Student: The target is a helix-turn-helix domain protein from Acidobacteriaceae: MNLSSVGIPSNTNGQDASVNQSYSLPRDISSRFGRRLRELRQSRNLTQLAMAEQFGIDRSFISDVECGRKSISLPTLEVMALGFKLSLSDILRGI

The starting design is a 77-residue minibinder: MIERFIREFLREMRRRYPELAEVLARELRAAGVRSLEELERVMRGWRRAVFPGGSEPPETKRFLRRFLREARRRFGQ

In silico complex, binder last:
């Protein structure tokens, strides 16, 4: 049993700022997808602007999605999956 | 015939926005568009879904508006 990570300590450790360590608390789906999208974009060495110009999607929308401020529709997800040359299941991997 | 116009439009769209064009092509095919009214309806719904909250880039908006104007000129009022 690992009570030291159950959040009291410590962490690195008990304050809101130190909650980077996972407590197995769920994150909302928009934040999880936003993180995945940022990783995919960065792995292809694309800026948000370059991705916006290439896919024909607004740059500020890409930024909002990556930060979890906006969710994505299925048609927009499909555009992104096609642009990254991924299936829908692959673009959602690890979420 | 509007089907041929749609094919020509999608071909041009693919040169600039291949991913948007592919998703739009799937929507238009599924709807079986055969009239200007149906084209406009499907385009309106698709644009709202792909560009929520007014997130359509100005260049994309001008491109799509130009094609809708041409459709109206050829097939209706």
């Amino acid at each position: 049993m690992n009570l030291s990570s159950v959040g009291i300590p410590s962490n690195t450790n008990g304050q809101d700022a130190s909650v980077n360590q996972s407590y197995s608390l769920p994150r909302d789906i928009s934040s999880r997808f936003g993180r995945r999208l940022r990783e995919l974009r960065q792995s292809r060495n694309l800026t948000q602007l370059a991705m916006a110009e290439q896919f024909g999607i607004d740059r500020s929308f890409i930024s909002d999605v990556e930060c979890g401020r906006k969710s994505i529709s299925l048609p927009t997800l499909e555009v992104m999956a096609l642009g990254f040359k991924l299936s829908l299941s692959d673009i959602l991997r690890g979420i | 015939m509007i089907e041929r116009f749609i094919r020509e439009f999608l071909r041009e769209m693919r040169r600039r926005y291949p991913e948007l064009a592919e998703v739009l092509a799937r929507e238009l095919r599924a709807a079986g568009v055969r009239s200007l009214e149906e084209l406009e309806r499907v385009m309106r719904g698709w644009r709202r879904a792909v560009f929520p909250g007014g997130s359509e880039p100005p260049e994309t908006k001008r491109f799509l508006r130009r094609f809708l104007r041409e459709a109206r000129r050829r097939f209706g009022q």

How does it sit?

Tutor: All structures and binding outcomes here are computed predictions, not measurements. The binder's second helix lies against target V79, L82 and G83, with binder R26 forming a salt bridge to target E78. The end of its third helix meets target S73, P75 and T76. The following loop and fourth helix reach target F61 and the loop from G56 to D58. This design is our first baseline.

Student: Binder L20 rests on target G56 and V79. Does L20E improve or worsen predicted binding?

Tutor: It worsens it greatly, and no reliable pose emerges. Burying a charge against valine and glycine is probably too costly.

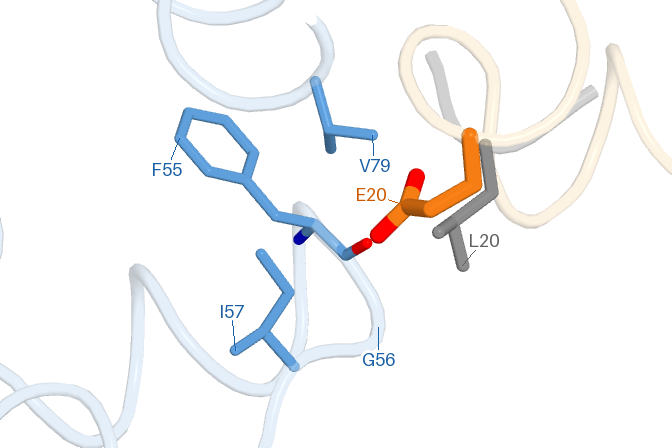
L20E laid onto the earlier pose near target F55, G56, I57 and V79, with the old side chain gray, the new one orange and target residues blue. Throughout, dashed lines are the polar contacts of just the one model drawn; some don't hold up in repeat predictions, and the text doesn't count them.

Student: With L20I, at that same contact, does the mutant gain or lose affinity?

Tutor: It loses predicted affinity. Isoleucine still touches target G56 and V79, so the contacts don't explain it. Branching next to the backbone may fit less well.

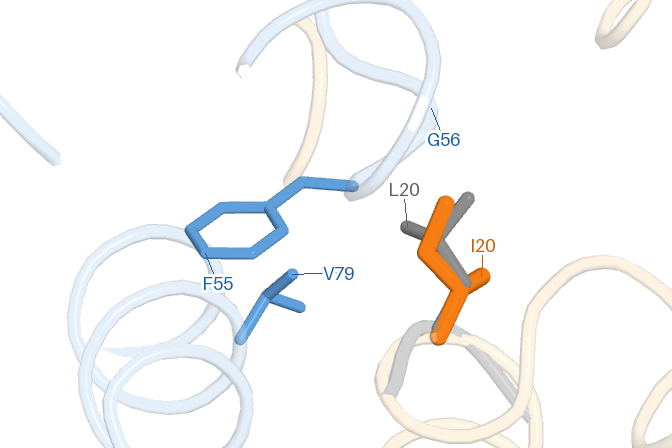
L20I beside target F55, G56 and V79.

Student: Binder R16 hydrogen-bonds to the backbone of target E53. Does R16W outperform the baseline?

Tutor: No, it is predicted to underperform. Tryptophan finds no lasting contact, and probably lacks the flexible reach that lets arginine make that bond.

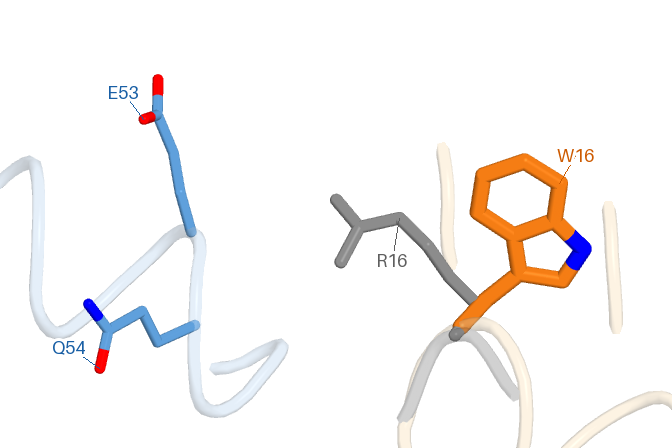
R16W near target E53 and Q54.

Student: Binder T60 hydrogen-bonds to the backbone of target G56. Would T60R make binding worse or better?

Tutor: Much worse in the prediction, with no dependable pose. A long, charged side chain may not fit so close to the target's loop.

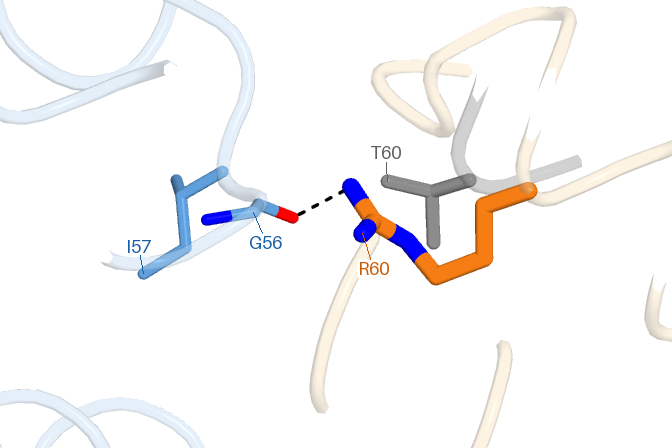
T60R near target G56 and I57.

Student: Binder E19 lies against target V79, L82 and G83, and L20 against G56 and V79. Which binds more tightly, the E19I and L20V double mutant or the baseline?

Tutor: The baseline, as modelled. I19 adds target F55, but V20 no longer reaches V79. Elsewhere, binder R26 picks up target L82, while contacts with target G56, D58 and P75 drop away. Shortening position 20 may be the cost, but neither mutation is isolated.

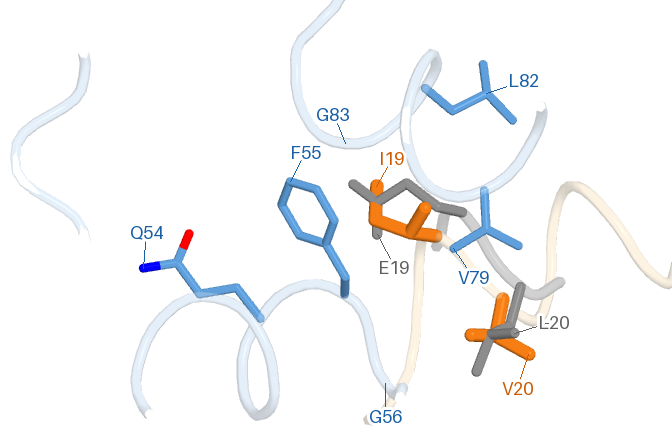
E19I and L20V among target F55, G56, V79, L82 and G83.

Student: Take L20A with R26H, replacing that leucine on target G56 and V79 and the salt bridge to target E78. Is the pair likely to be harmful?

Tutor: Yes, likely very harmful: no convincing complex is predicted. Alanine offers little packing, and histidine is shorter than arginine and mostly uncharged, so either could be responsible.

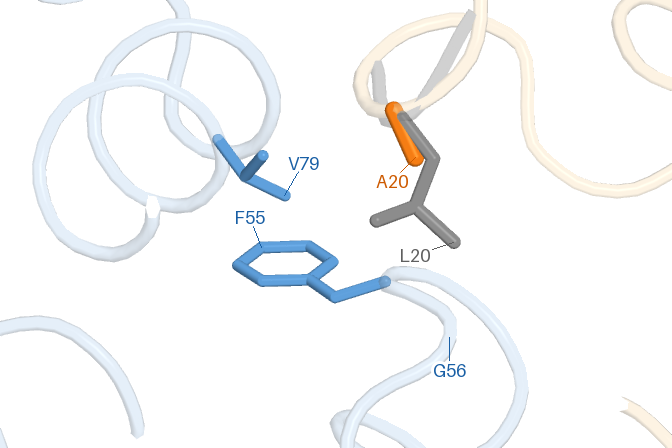
L20A beside target F55, G56 and V79.

Student: R16E and R26F replace the arginines bonding to target E53 and E78. Do they improve or worsen binding?

Tutor: They worsen predicted binding sharply, leaving the pose uncertain. Neither new side chain can make the old bond, and E16 may repel target E53. Their shares can't be separated.

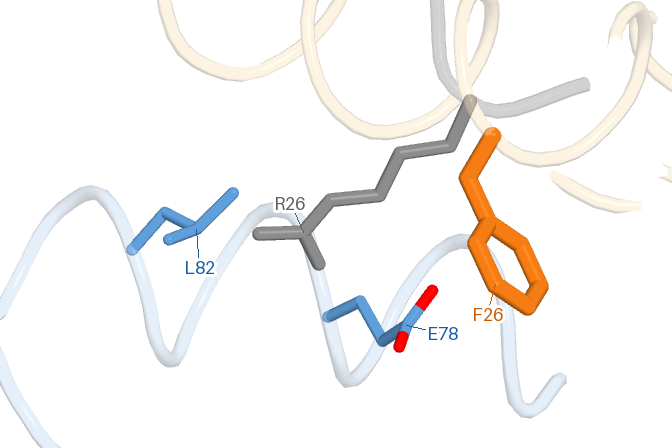
R26F near target E78 and L82.

Student: E19Y changes only the glutamate on target V79, L82 and G83. Is affinity gained or lost?

Tutor: It gains predicted affinity, and this mutant becomes the baseline. Y19 lies against target Q54, F55, L82 and G83. A broad ring probably covers this largely nonpolar patch better than a carboxylate, even though binder V23 loses target P75 and binder A49 loses its bond to T76.

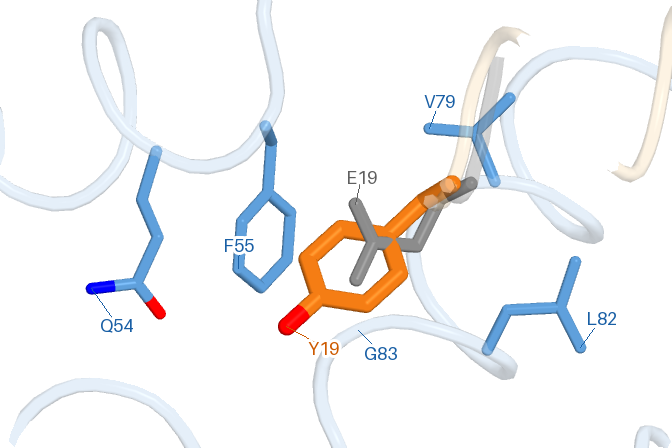
E19Y among target Q54, F55, V79, L82 and G83.

Student: Binder V23 touches target E78 and V79, while binder V50 sits on P75 and bonds through its backbone to T76. Does V23M with V50E outperform the baseline?

Tutor: No, it falls far behind in the prediction, without a trustworthy pose. Methionine could crowd the interface, or glutamate could put charge against the proline, or both.

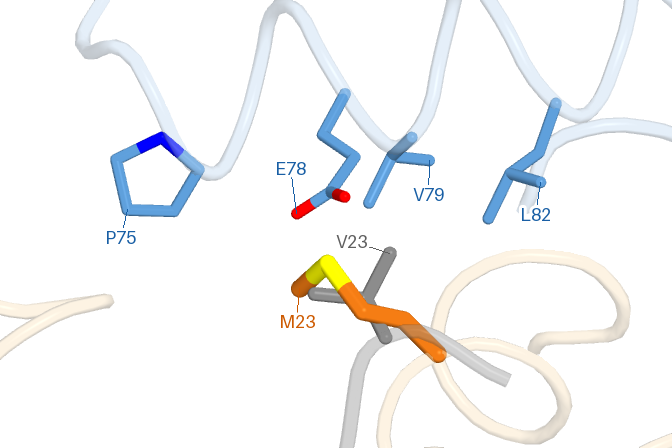
V23M near target P75, E78, V79 and L82.

Student: Binder F51 only grazes target G56. Would F51V make binding worse or better?

Tutor: It is predicted to be much worse. Valine makes no consistent target contact, although binder V23 regains target P75. So faint a lost contact hardly explains this; perhaps a ring here supports the binder's own loop.

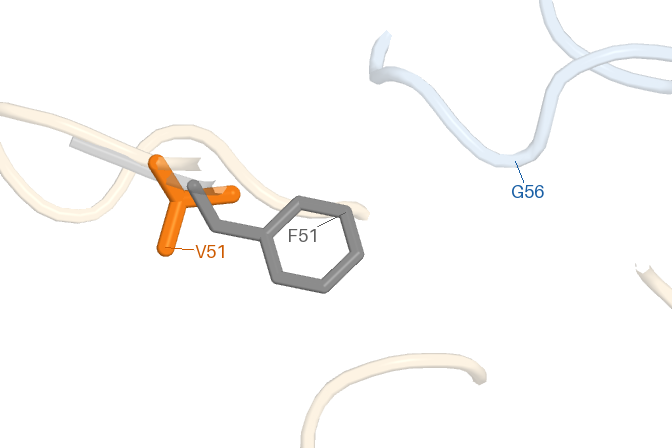
F51V near target G56.

Student: L20Q puts an amide in place of the leucine on target G56 and V79. Which binds more tightly, mutant or baseline?

Tutor: The baseline, by a wide predicted margin. Q20 keeps V79 and hydrogen-bonds to the G56 backbone, and binder Y19 and V23 add contacts. But binder V50, S55 and P57 lose their links to target T76, F61 and I57, respectively. The new bond probably can't repay burying a polar group.

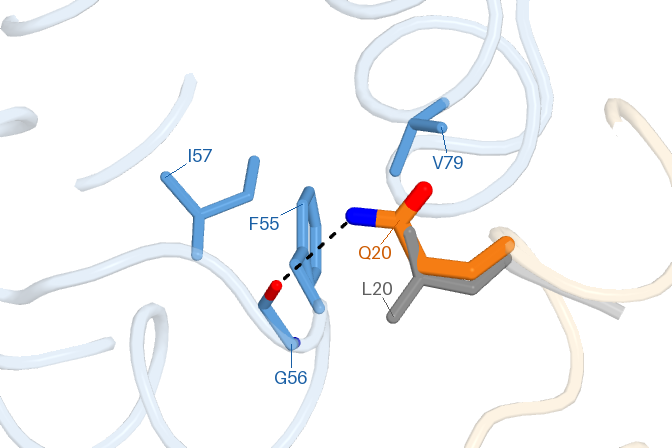
L20Q beside target F55, G56, I57 and V79.

Student: Is V50S, changing the valine on target P75 and T76, likely to be harmful?

Tutor: Yes, the expected loss is large. Serine keeps the backbone bond to T76 but gives up P75. Binder L20 also loses target V79, and binder P52 loses F61. Nonpolar packing at 50 seems to help seat the whole binder, which would fit the V50E mutant too.

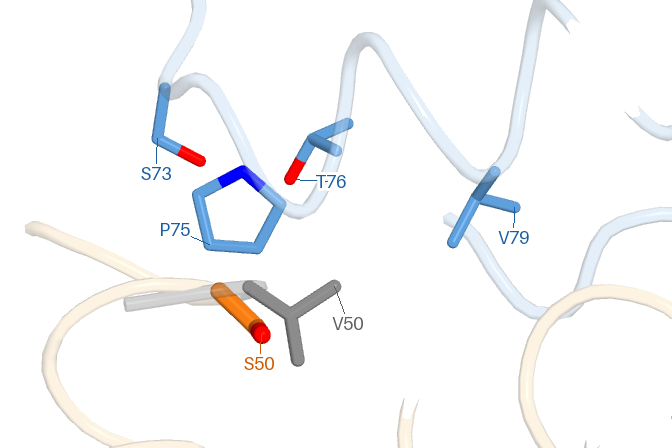
V50S near target S73, P75, T76 and V79.

Student: Binder E22 touches target L82, and binder S55 touches target F61. Do E22D and S55L together improve or worsen binding?

Tutor: They worsen it in the model. L55 keeps F61 and adds target K70, and binder R16 recovers a bond to target E53 that had lapsed. The shorter D22 scarcely reaches L82. That may be the cost, though leucine could also disturb the binder's loop.

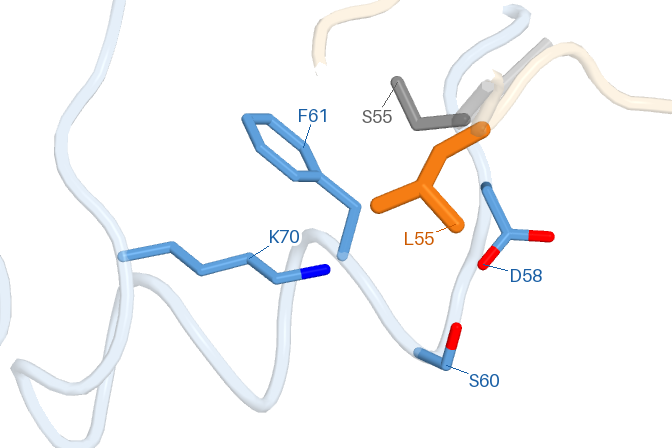
S55L near target D58, S60, F61 and K70.

Student: Binder A49 rests on target P75, and its backbone bonds to S73. Does A49G gain or lose affinity?

Tutor: Neither; predicted affinity is about the same, so the baseline keeps alanine. Glycine gives up P75 but bonds to both S73 and T76. The backbone seems to do most of the work here.

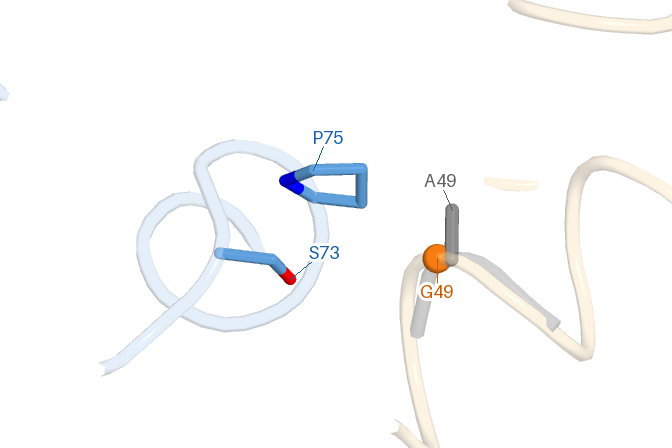
A49G beside target S73 and P75.

Student: Binder F51 just brushes target G56, and binder R65 has no regular target contact. Does F51H with R65E outperform the baseline?

Tutor: Yes, it is predicted to, and both mutations are carried forward. H51 hydrogen-bonds to the G56 backbone, while E65 stays off the target. Unlike valine, histidine keeps a ring and adds a donor. That is a plausible reason, but R65E could contribute through overall charge or helix stability.

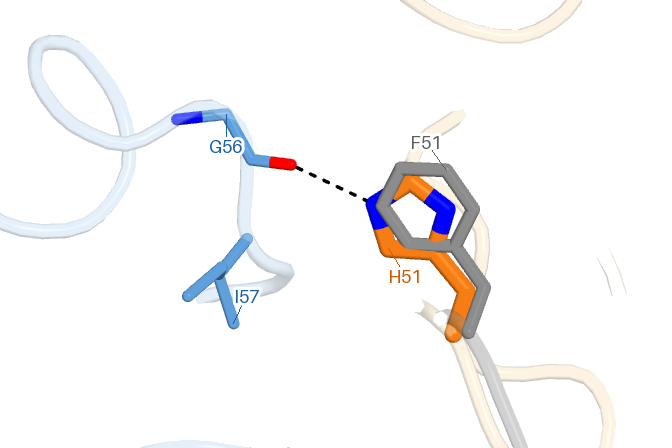
F51H near target G56 and I57.

Student: Binder Y19 now covers target F55, L82 and G83. Would Y19R make binding worse or better?

Tutor: Far worse, by prediction, with no settled pose. As with the original glutamate, charge seems to suit this patch less than a ring, and nearby target K85 may repel arginine.

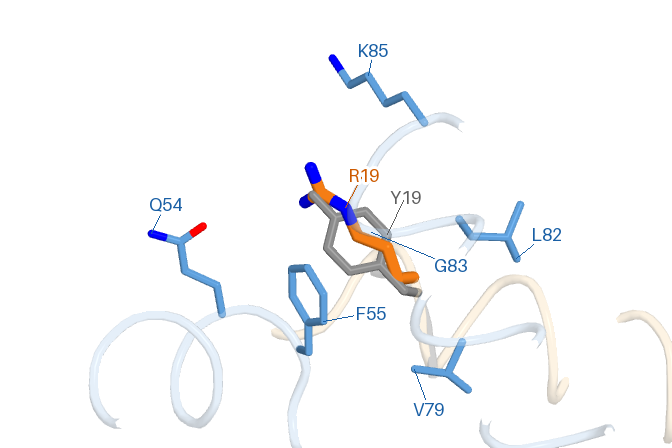
Y19R among target F55, V79, L82, G83 and K85.

Student: In this baseline, binder T60 makes only glancing contact with target G56. Which binds more tightly, T60V or the baseline?

Tutor: The T60V mutant is predicted to, and it becomes the baseline. Valine sits against G56. With threonine's hydrogen bond already gone, swapping hydroxyl for methyl probably adds packing at little cost, without arginine's bulk.

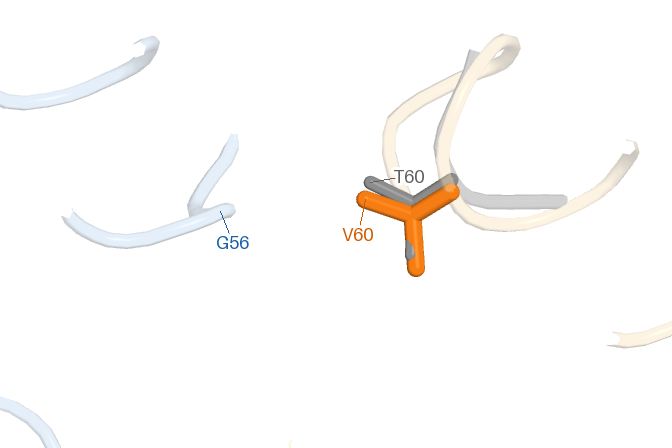
T60V beside target G56.

Student: Binder L20 still rests on target G56 and V79. Is L20Q likely to be harmful in this background?

Tutor: Yes, predicted binding drops, so leucine stays. Q20 touches V79 and bonds to the backbone of target F55 and G56, and binder Y19 gains V79. But binder H51 loses its bond to G56, suggesting that the two donors compete.

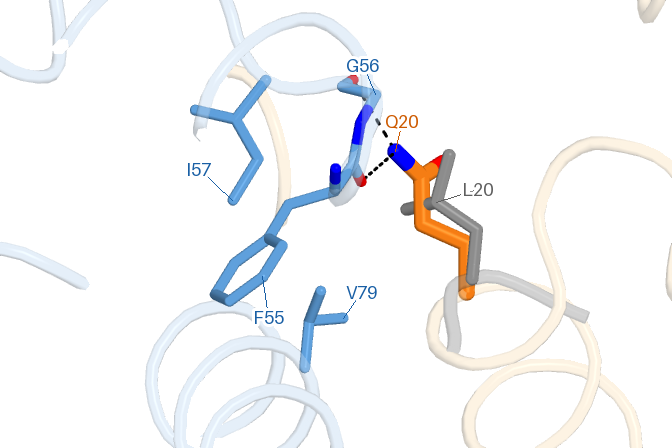
L20Q near target F55, G56, I57 and V79.

Student: Which design is best overall?

Tutor: The one carrying E19Y, F51H, T60V and R65E. It has a confidently modelled interface and is predicted to bind far better than the start: MIERFIREFLREMRRRYPYLAEVLARELRAAGVRSLEELERVMRGWRRAVHPGGSEPPEVKRFLERFLREARRRFGQ

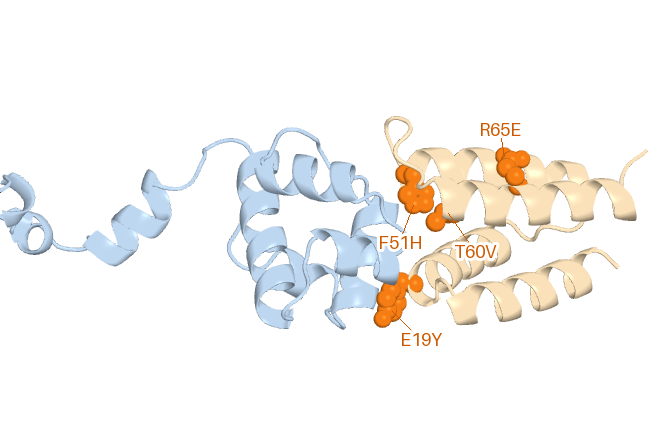
The final complex, with the target pale blue, the binder pale orange and side chains that differ from the start as orange spheres.

Student: What does this target want from a binder?

Tutor: The predictions favor nonpolar cover for its helical face: tyrosine at binder position 19 over target F55, L82 and G83, leucine at 20 between G56 and V79, and valine at 50 on P75. Leucine looks particular, since even isoleucine fares worse.

Around target G56, they favor compact valine at binder position 60 and a ring at 51, possibly best as histidine bonding to the backbone, though that mutation comes paired with R65E. The binder's backbone at 49 and 50 bonds to target S73 and T76, and its following loop covers target F61 and I57. Binder R26 opposite target E78, V23 on V79 and E22 on L82 look worth keeping, though they change only in double mutants. Arginine is also preferred to tryptophan at binder position 16, even though its bond is absent from the final model.

The predictions argue against charge at binder positions 19 and 20, arginine at 60, valine at 51, and trading the packing at 20 or 50 for a polar side chain, even one that adds hydrogen bonds.